# Editing a nanobody against a Burkholderia ankyrin repeat protein

The target was an ankyrin repeat domain-containing protein from Burkholderia, possibly just one domain of it: MHDAILEDGSEIFEKVLSWYSSRGVVDDPDINGITPLSSALKFGKVERVERLIDSGANMLSVASNGVTPIKQALYCLEGEDVAISELDVLFKKGIAVSSSEIQDLVESAVFLGKKKVSKWIEDNVRLG

The starting binder was this nanobody (VHH): QVQLVESGGGLVQAGDSLTLSCAASGRTSGIKTAGWFRQHPGKEREFVASINGDDGTTYYADSVKGRFTISRDDVKNMVYLQMNSLKPEDTAVYYCAAAVALEIGGDYWKQIYWGQGTQVTVSS

Here is the predicted structure of the unmutated complex.
Amino acid sequence: MHDAILEDGSEIFEKVLSWYSSRGVVDDPDINGITPLSSALKFGKVERVERLIDSGANMLSVASNGVTPIKQALYCLEGEDVAISELDVLFKKGIAVSSSEIQDLVESAVFLGKKKVSKWIEDNVRLG
Amino acid sequence: QVQLVESGGGLVQAGDSLTLSCAASGRTSGIKTAGWFRQHPGKEREFVASINGDDGTTYYADSVKGRFTISRDDVKNMVYLQMNSLKPEDTAVYYCAAAVALEIGGDYWKQIYWGQGTQVTVSS
Repeated sequence: MHDAILEDGSEIFEKVLSWYSSRGVVDDPDINGITPLSSALKFGKVERVERLIDSGANMLSVASNGVTPIKQALYCLEGEDVAISELDVLFKKGIAVSSSEIQDLVESAVFLGKKKVSKWIEDNVRLG
Repeated sequence: QVQLVESGGGLVQAGDSLTLSCAASGRTSGIKTAGWFRQHPGKEREFVASINGDDGTTYYADSVKGRFTISRDDVKNMVYLQMNSLKPEDTAVYYCAAAVALEIGGDYWKQIYWGQGTQVTVSS
């Protein structure tokens, strides 16, 4: 599943996803304890993030390094616009986070100098 | 593994100055951003200041802007918070934080490490 996250062709990704989803293993970590969802978030594969969630990936799973999916979206390698797209998917899919967790996300974005992300959260994510 | 140890907290009077220090040890070459958070009694931790290790860019919370200055010493692996014109509302536990790039499986992964905290109390 993890190698399919980086494949260029969406047909291959969807075929592999279907096989893993039917076996209930869409969240199975790799040898380093990294889930497919965490990997997709890190590398900015926004459509695949959405597909993984629709196929049963747990948006509250914690990677072996202690990083949650919402934090992993903030740490996306592809820049702030892609990070915002990933956060938008997570919130639209109904990630269960408290108002204190949303505030922590804003503060962490400011700490990292990610001004577009912090402003997007303040403008688009309702607290409460 | 990165370890952060704060020092320099204490009891001061309103209007005083105080400097907090954070000593980083372990795999410190991976530290990309360092900074300070604080936690008031019964409240969530809030951002205070940060400094980017690559270009030296600093960020401050509005409540401390103009009064607090963050700096770093890369030779000593130290991060400092100079706090001037302290107010009773600055009373909190101050935590050092570092965003570290760690190698896992041949790739670098970001993680934030926290210190144990140091108490600052500002009396009127």

The site was mostly helical. The target's Phe111 was surrounded by the binder's Thr33, Phe37, Phe47, Ser50, Ala97, Ala99 and Ile112. The binder's CDR3 also reached the target's Lys42, Gln72 and Tyr75, along with its loop residues Asn32, Ile34 and Asn65.

All structures and changes in binding here came from computation, not measurement. Numbering runs sequentially along each chain and follows no antibody scheme. Each variant was made from the best design up to that point, called the parent sequence.

## G53W

The binder's Gly53, in CDR2, had no steady contact with the target. Replacing it with tryptophan was predicted to help binding.

Trp53 made no steady contact either, although a salt bridge appeared elsewhere, between the binder's Glu44 and the target's Arg126. Any benefit was presumably indirect, since the local contacts did not explain it. G53W was carried forward.

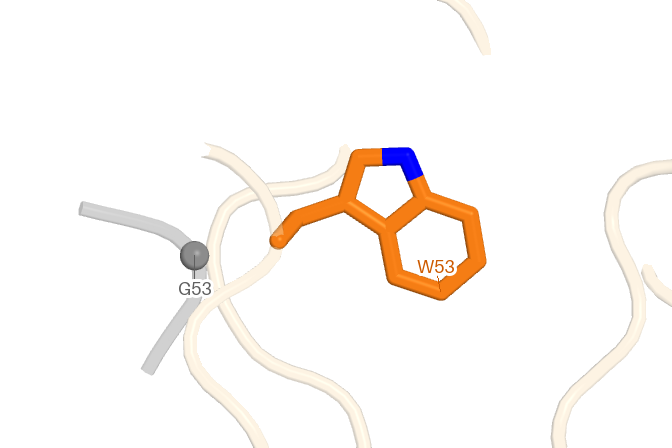
G53W, with the old side chain gray and the new one orange; target residues are blue in these close-ups, but none was near enough to draw here. Only one of the repeated predictions is pictured each time, with dashes for its possible hydrogen bonds; the discussion ignores those that don't recur across predictions.

## T33V

The binder's Thr33, in CDR1, packed against the target's Phe111. Predicted binding after T33V was much weaker.

The variant could not be placed on the target with confidence. Valine is close to threonine in shape but has a methyl in place of the hydroxyl, so that polar group may have mattered, perhaps in holding the loop's shape.

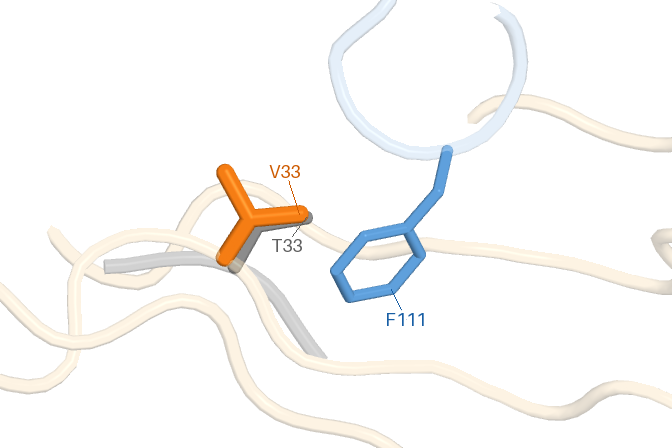
T33V beside the target's Phe111.

## G35L

The binder's Gly35, at the end of CDR1, only grazed the target's Phe111. In the G35L variant, the modelled hold on the target was far weaker.

No reliable binding arrangement emerged. Leucine would normally suit an aromatic neighbor, but here it probably filled space that the target's ring needed. With no side chain, glycine can contribute simply by leaving room.

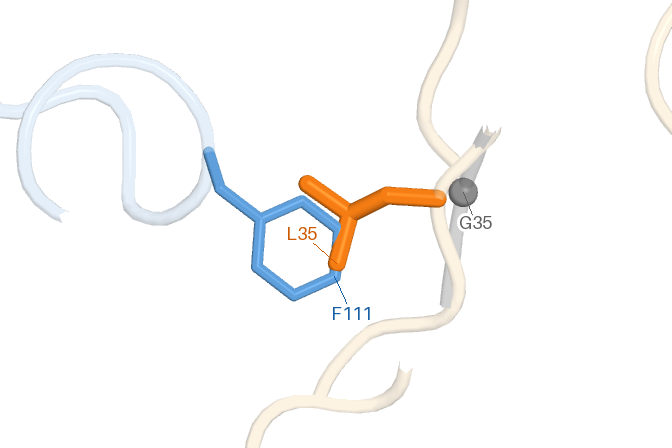
G35L laid onto the parent's pose, with the target's Phe111.

## G105D

In CDR3, the binder's Gly105 lightly touched the target's Asn32. The prediction was that G105D would make the binder much less potent than the parent sequence.

The position of the variant on the target was uncertain. Glycine can adopt backbone angles that other residues find costly, so aspartate may have disturbed a turn or crowded the facing target loop.

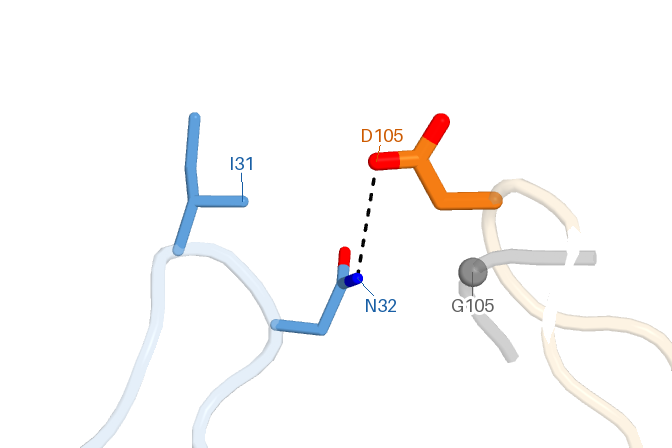
G105D near the target's Ile31 and Asn32.

## Q111Y

The binder's Gln111, in CDR3, brushed the target's Asn65 and Tyr75. Of the parent sequence and the Q111Y variant, the better predicted binder was the parent, by a wide margin.

The variant had no convincing docked position. A rigid aromatic ring may have fitted poorly where a slimmer, flexible amide had been, particularly next to a polar partner such as the target's Asn65.

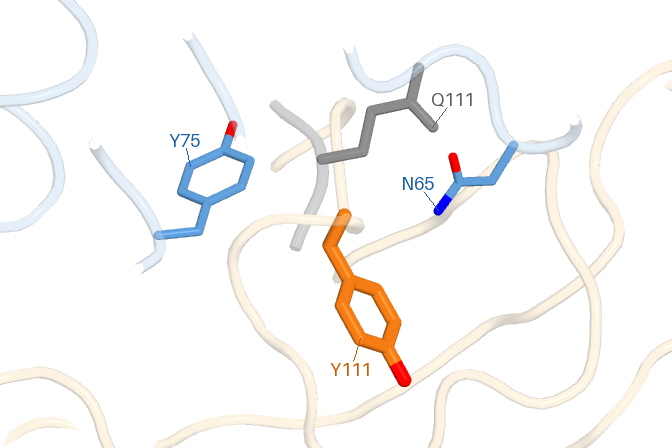
Q111Y with the target's Asn65 and Tyr75.

## I112W

The binder's Ile112, in CDR3, rested against the target's Ser108, Phe111 and Leu112. Compared with the parent sequence, the binder carrying I112W showed a large loss of computed affinity.

No dependable complex was obtained. The patch was largely hydrophobic, which should suit tryptophan, so the size or shape of its double ring was the likelier problem.

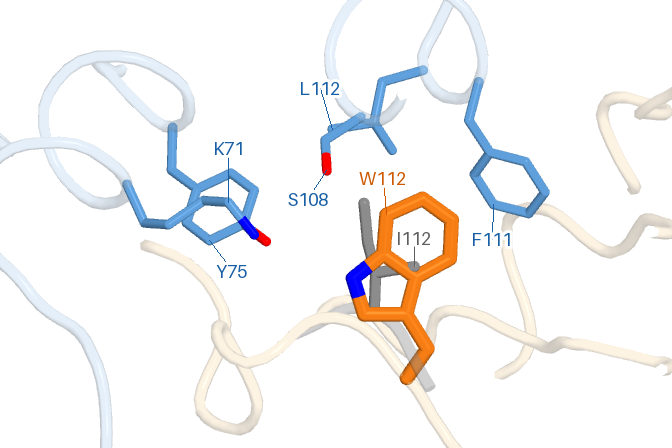
I112W among the target's Lys71, Tyr75, Ser108, Phe111 and Leu112.

## D107P

The binder's Asp107, in CDR3, lay against the target's Lys42 and formed a salt bridge with it. Putting proline there was predicted to hurt binding badly.

The variant's placement was unreliable. Proline removed the negative charge and also restricted the backbone, right beside the binder's Tyr108 and Trp109. Either effect could have been responsible, and this variant did not separate them.

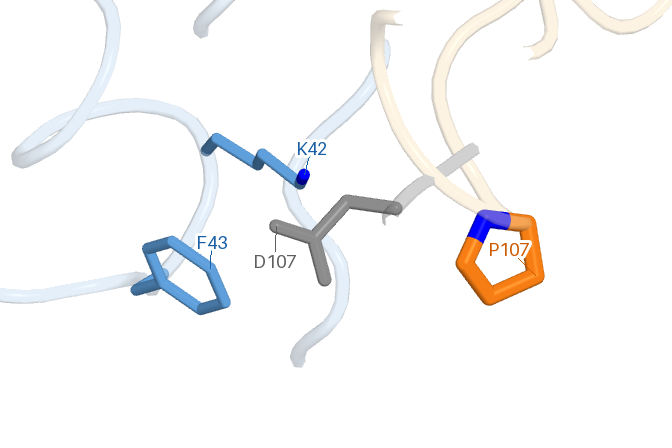
D107P laid onto the parent's pose, with the target's Lys42 and Phe43.

## G35S

This edit put serine at the binder's Gly35, which just touched the target's Phe111. Binding after G35S was computed to be far weaker.

As with leucine, no trustworthy arrangement was found. Serine is small and polar whereas leucine is large and greasy, so the simplest inference was that this position had little room for either.

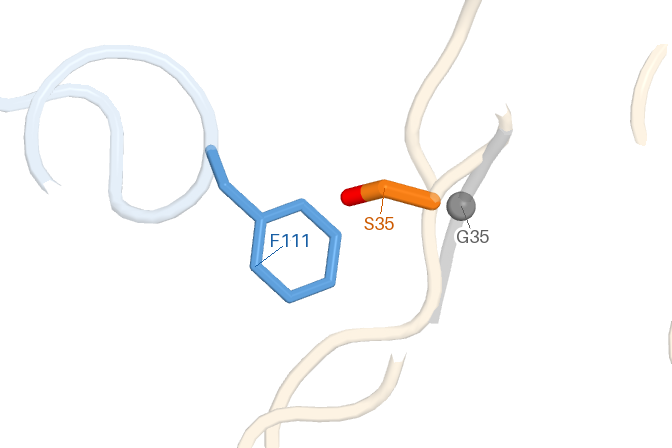
G35S laid onto the parent's pose, with the target's Phe111.

## G105Y

Here tyrosine replaced the binder's Gly105, at its glancing contact with the target's Asn32. In the G105Y variant, the predicted hold on the target was weaker.

The drop was less severe than with aspartate, but the docking was again uncertain. Since both a charged and an aromatic residue lost ground, the common cause may have been the loss of glycine's flexibility or compactness.

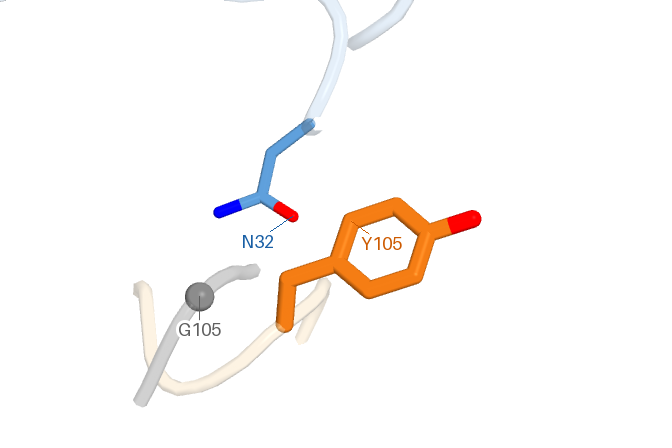
G105Y near the target's Asn32.

## W109M

The binder's Trp109, in CDR3, packed against the target's Ile34, Ser38, Lys42 and Gln72. W109M was expected to leave the binder far less potent than the parent sequence.

The variant did not settle into a credible position. Methionine is hydrophobic too, but it is narrow and flexible, and probably could not replace a broad, flat ring spanning these residues.

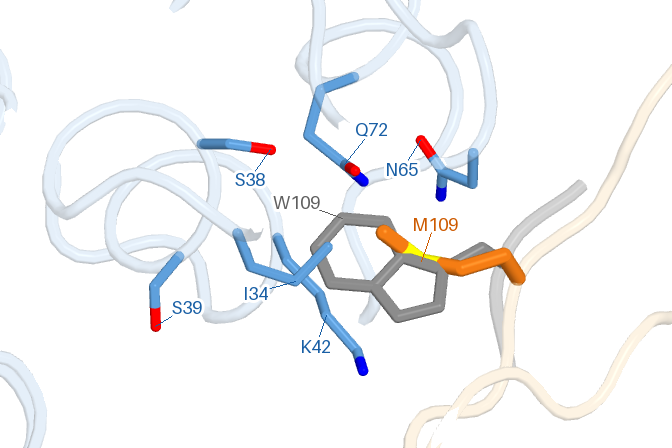
W109M among the target's Ile34, Ser38, Ser39, Lys42, Asn65 and Gln72.

## A34S

The binder's Ala34, in CDR1, made only marginal contact with the target's Phe111. Between the parent sequence and the A34S variant, the predictions favored the parent.

Ser34 kept the same marginal contact, so the interface offered no clear explanation. This side chain usually points into a nanobody's core, where an added hydroxyl may have been unwelcome.

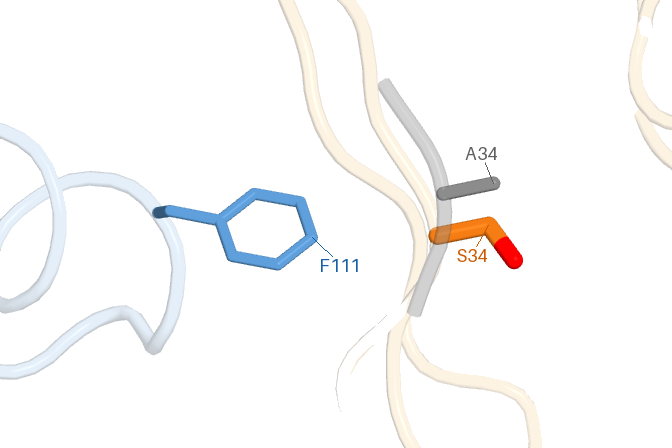
A34S with the target's Phe111.

## T33I

Isoleucine was tried at the binder's Thr33, which sat against the target's Phe111. Relative to the parent sequence, the binder carrying T33I showed a steep fall in predicted affinity.

Its location on the target could not be established. Valine and isoleucine both keep threonine's branching and lack its hydroxyl. Valine adds almost no bulk, so the missing hydroxyl was a more plausible shared cause than crowding alone.

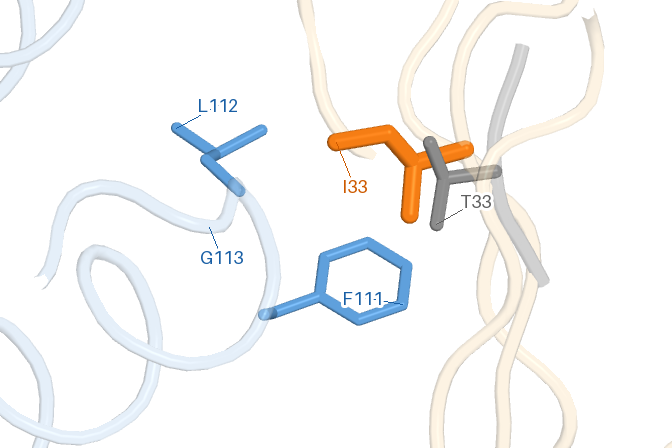
T33I near the target's Phe111, Leu112 and Gly113.

## I112F

This edit placed phenylalanine at the binder's Ile112, which packed against the target's Ser108, Phe111 and Leu112. The swap was predicted to help binding.

Phe112 kept the contacts with the target's Phe111 and Leu112 and reached its Tyr75 in place of Ser108. A single ring apparently suited this aromatic, hydrophobic patch, where the larger tryptophan had not.

Contacts also shifted elsewhere. The binder's Phe47 gained a backbone hydrogen bond to the target's Glu107 and packed against its Phe111, while the binder's Ser50 hydrogen-bonded to the backbone of that same Phe111. The binder's Glu44 lost its contact with the target's Gln103 and its salt bridge to Arg126, and the binder's Arg45 lost its salt bridge to the target's Glu107. I112F joined G53W in the parent sequence.

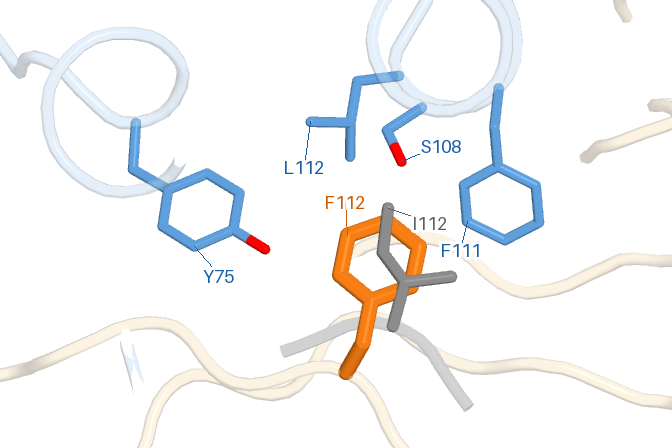
I112F with the target's Tyr75, Ser108, Phe111 and Leu112.

## W109Y

Tyrosine replaced the binder's Trp109, which still lay against the target's Ile34, Ser38, Lys42 and Gln72. Modelled binding after W109Y was much weaker.

Tyr109 kept the target's Ile34 and Gln72 but traded Ser38 and Lys42 for Asn65 and Val67. Hydrogen bonds were lost from the binder's Phe47 to the target's Glu107, and from the binder's Gln111 to the backbone of the target's Asn65. The binder's Arg45 regained its salt bridge with the target's Glu107, but the binder's Lys65 came close to the target's like-charged Lys115. Taken with the methionine result, this suggested that the site needed tryptophan's full breadth.

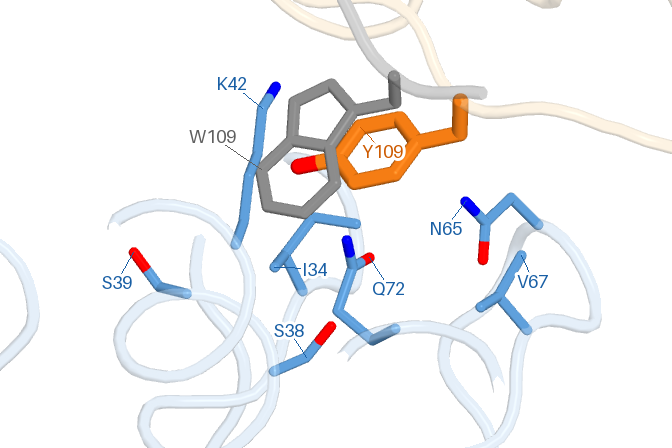
W109Y among the target's Ile34, Ser38, Ser39, Lys42, Asn65, Val67 and Gln72.

## G35A

Alanine added just a methyl group to the binder's Gly35, at the edge of the target's Phe111. In the G35A variant, the computed hold on the target was far weaker.

Once more, the complex could not be modelled confidently. Leucine, serine and alanine had all fared badly, which suggested that even the smallest side chain obstructed the target's ring or distorted the binder around it.

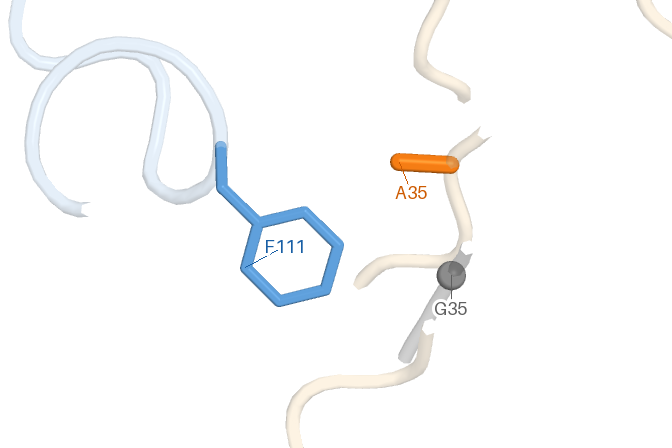
G35A laid onto the parent's pose, with the target's Phe111.

## K110L

The binder's Lys110, in CDR3, packed against the target's Tyr75 but sat near the target's Lys114, another positive charge. K110L was predicted to make the binder much more potent than the parent sequence.

Leu110 stayed against the target's Tyr75 and also reached its Leu112. The edit probably both removed a repulsion and improved hydrophobic packing, though the share of each was unknown. K110L was kept.

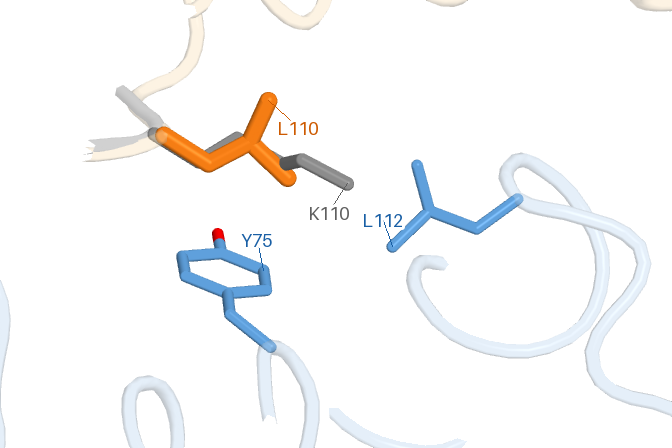
K110L with the target's Tyr75 and Leu112.

## The final design and what this target wants

The best design overall carried G53W, I112F and K110L. It had a confidently modelled interface and far better predicted binding than the start: QVQLVESGGGLVQAGDSLTLSCAASGRTSGIKTAGWFRQHPGKEREFVASINWDDGTTYYADSVKGRFTISRDDVKNMVYLQMNSLKPEDTAVYYCAAAVALEIGGDYWLQFYWGQGTQVTVSS

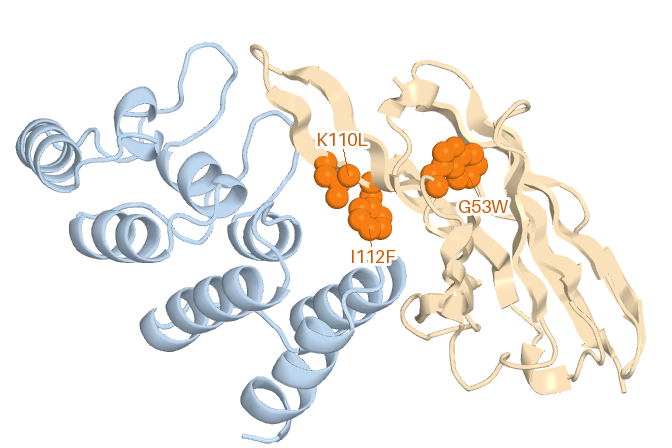
The final complex, with the target pale blue, the binder pale orange and the side chains that differ from the start as orange spheres.

The predictions favored a close-fitting pocket for the target's Phe111, lined by the binder's Thr33, Phe37, Phe47, Ser50, Ala97 and Phe112. Around it, they preferred threonine to a purely hydrophobic residue at binder position 33, alanine to serine at 34, and no side chain at 35.

Against the target's Tyr75 and Leu112, they favored moderately sized hydrophobic residues: leucine at binder position 110 and phenylalanine at 112. The things to avoid there were a positive charge near the target's Lys114 and a ring as large as tryptophan at binder position 112.

Toward the target's Asn32, Ile34, Lys42, Asn65 and Gln72, they favored keeping the existing CDR3 residues: flexible Gly105, acidic Asp107, broad Trp109 and polar Gln111. The binder's Trp53 was also preferred, without a clear structural reason. Overall, the predictions rewarded better-fitting side chains at existing hydrophobic contacts, and penalized every edit at a position that only grazed the target.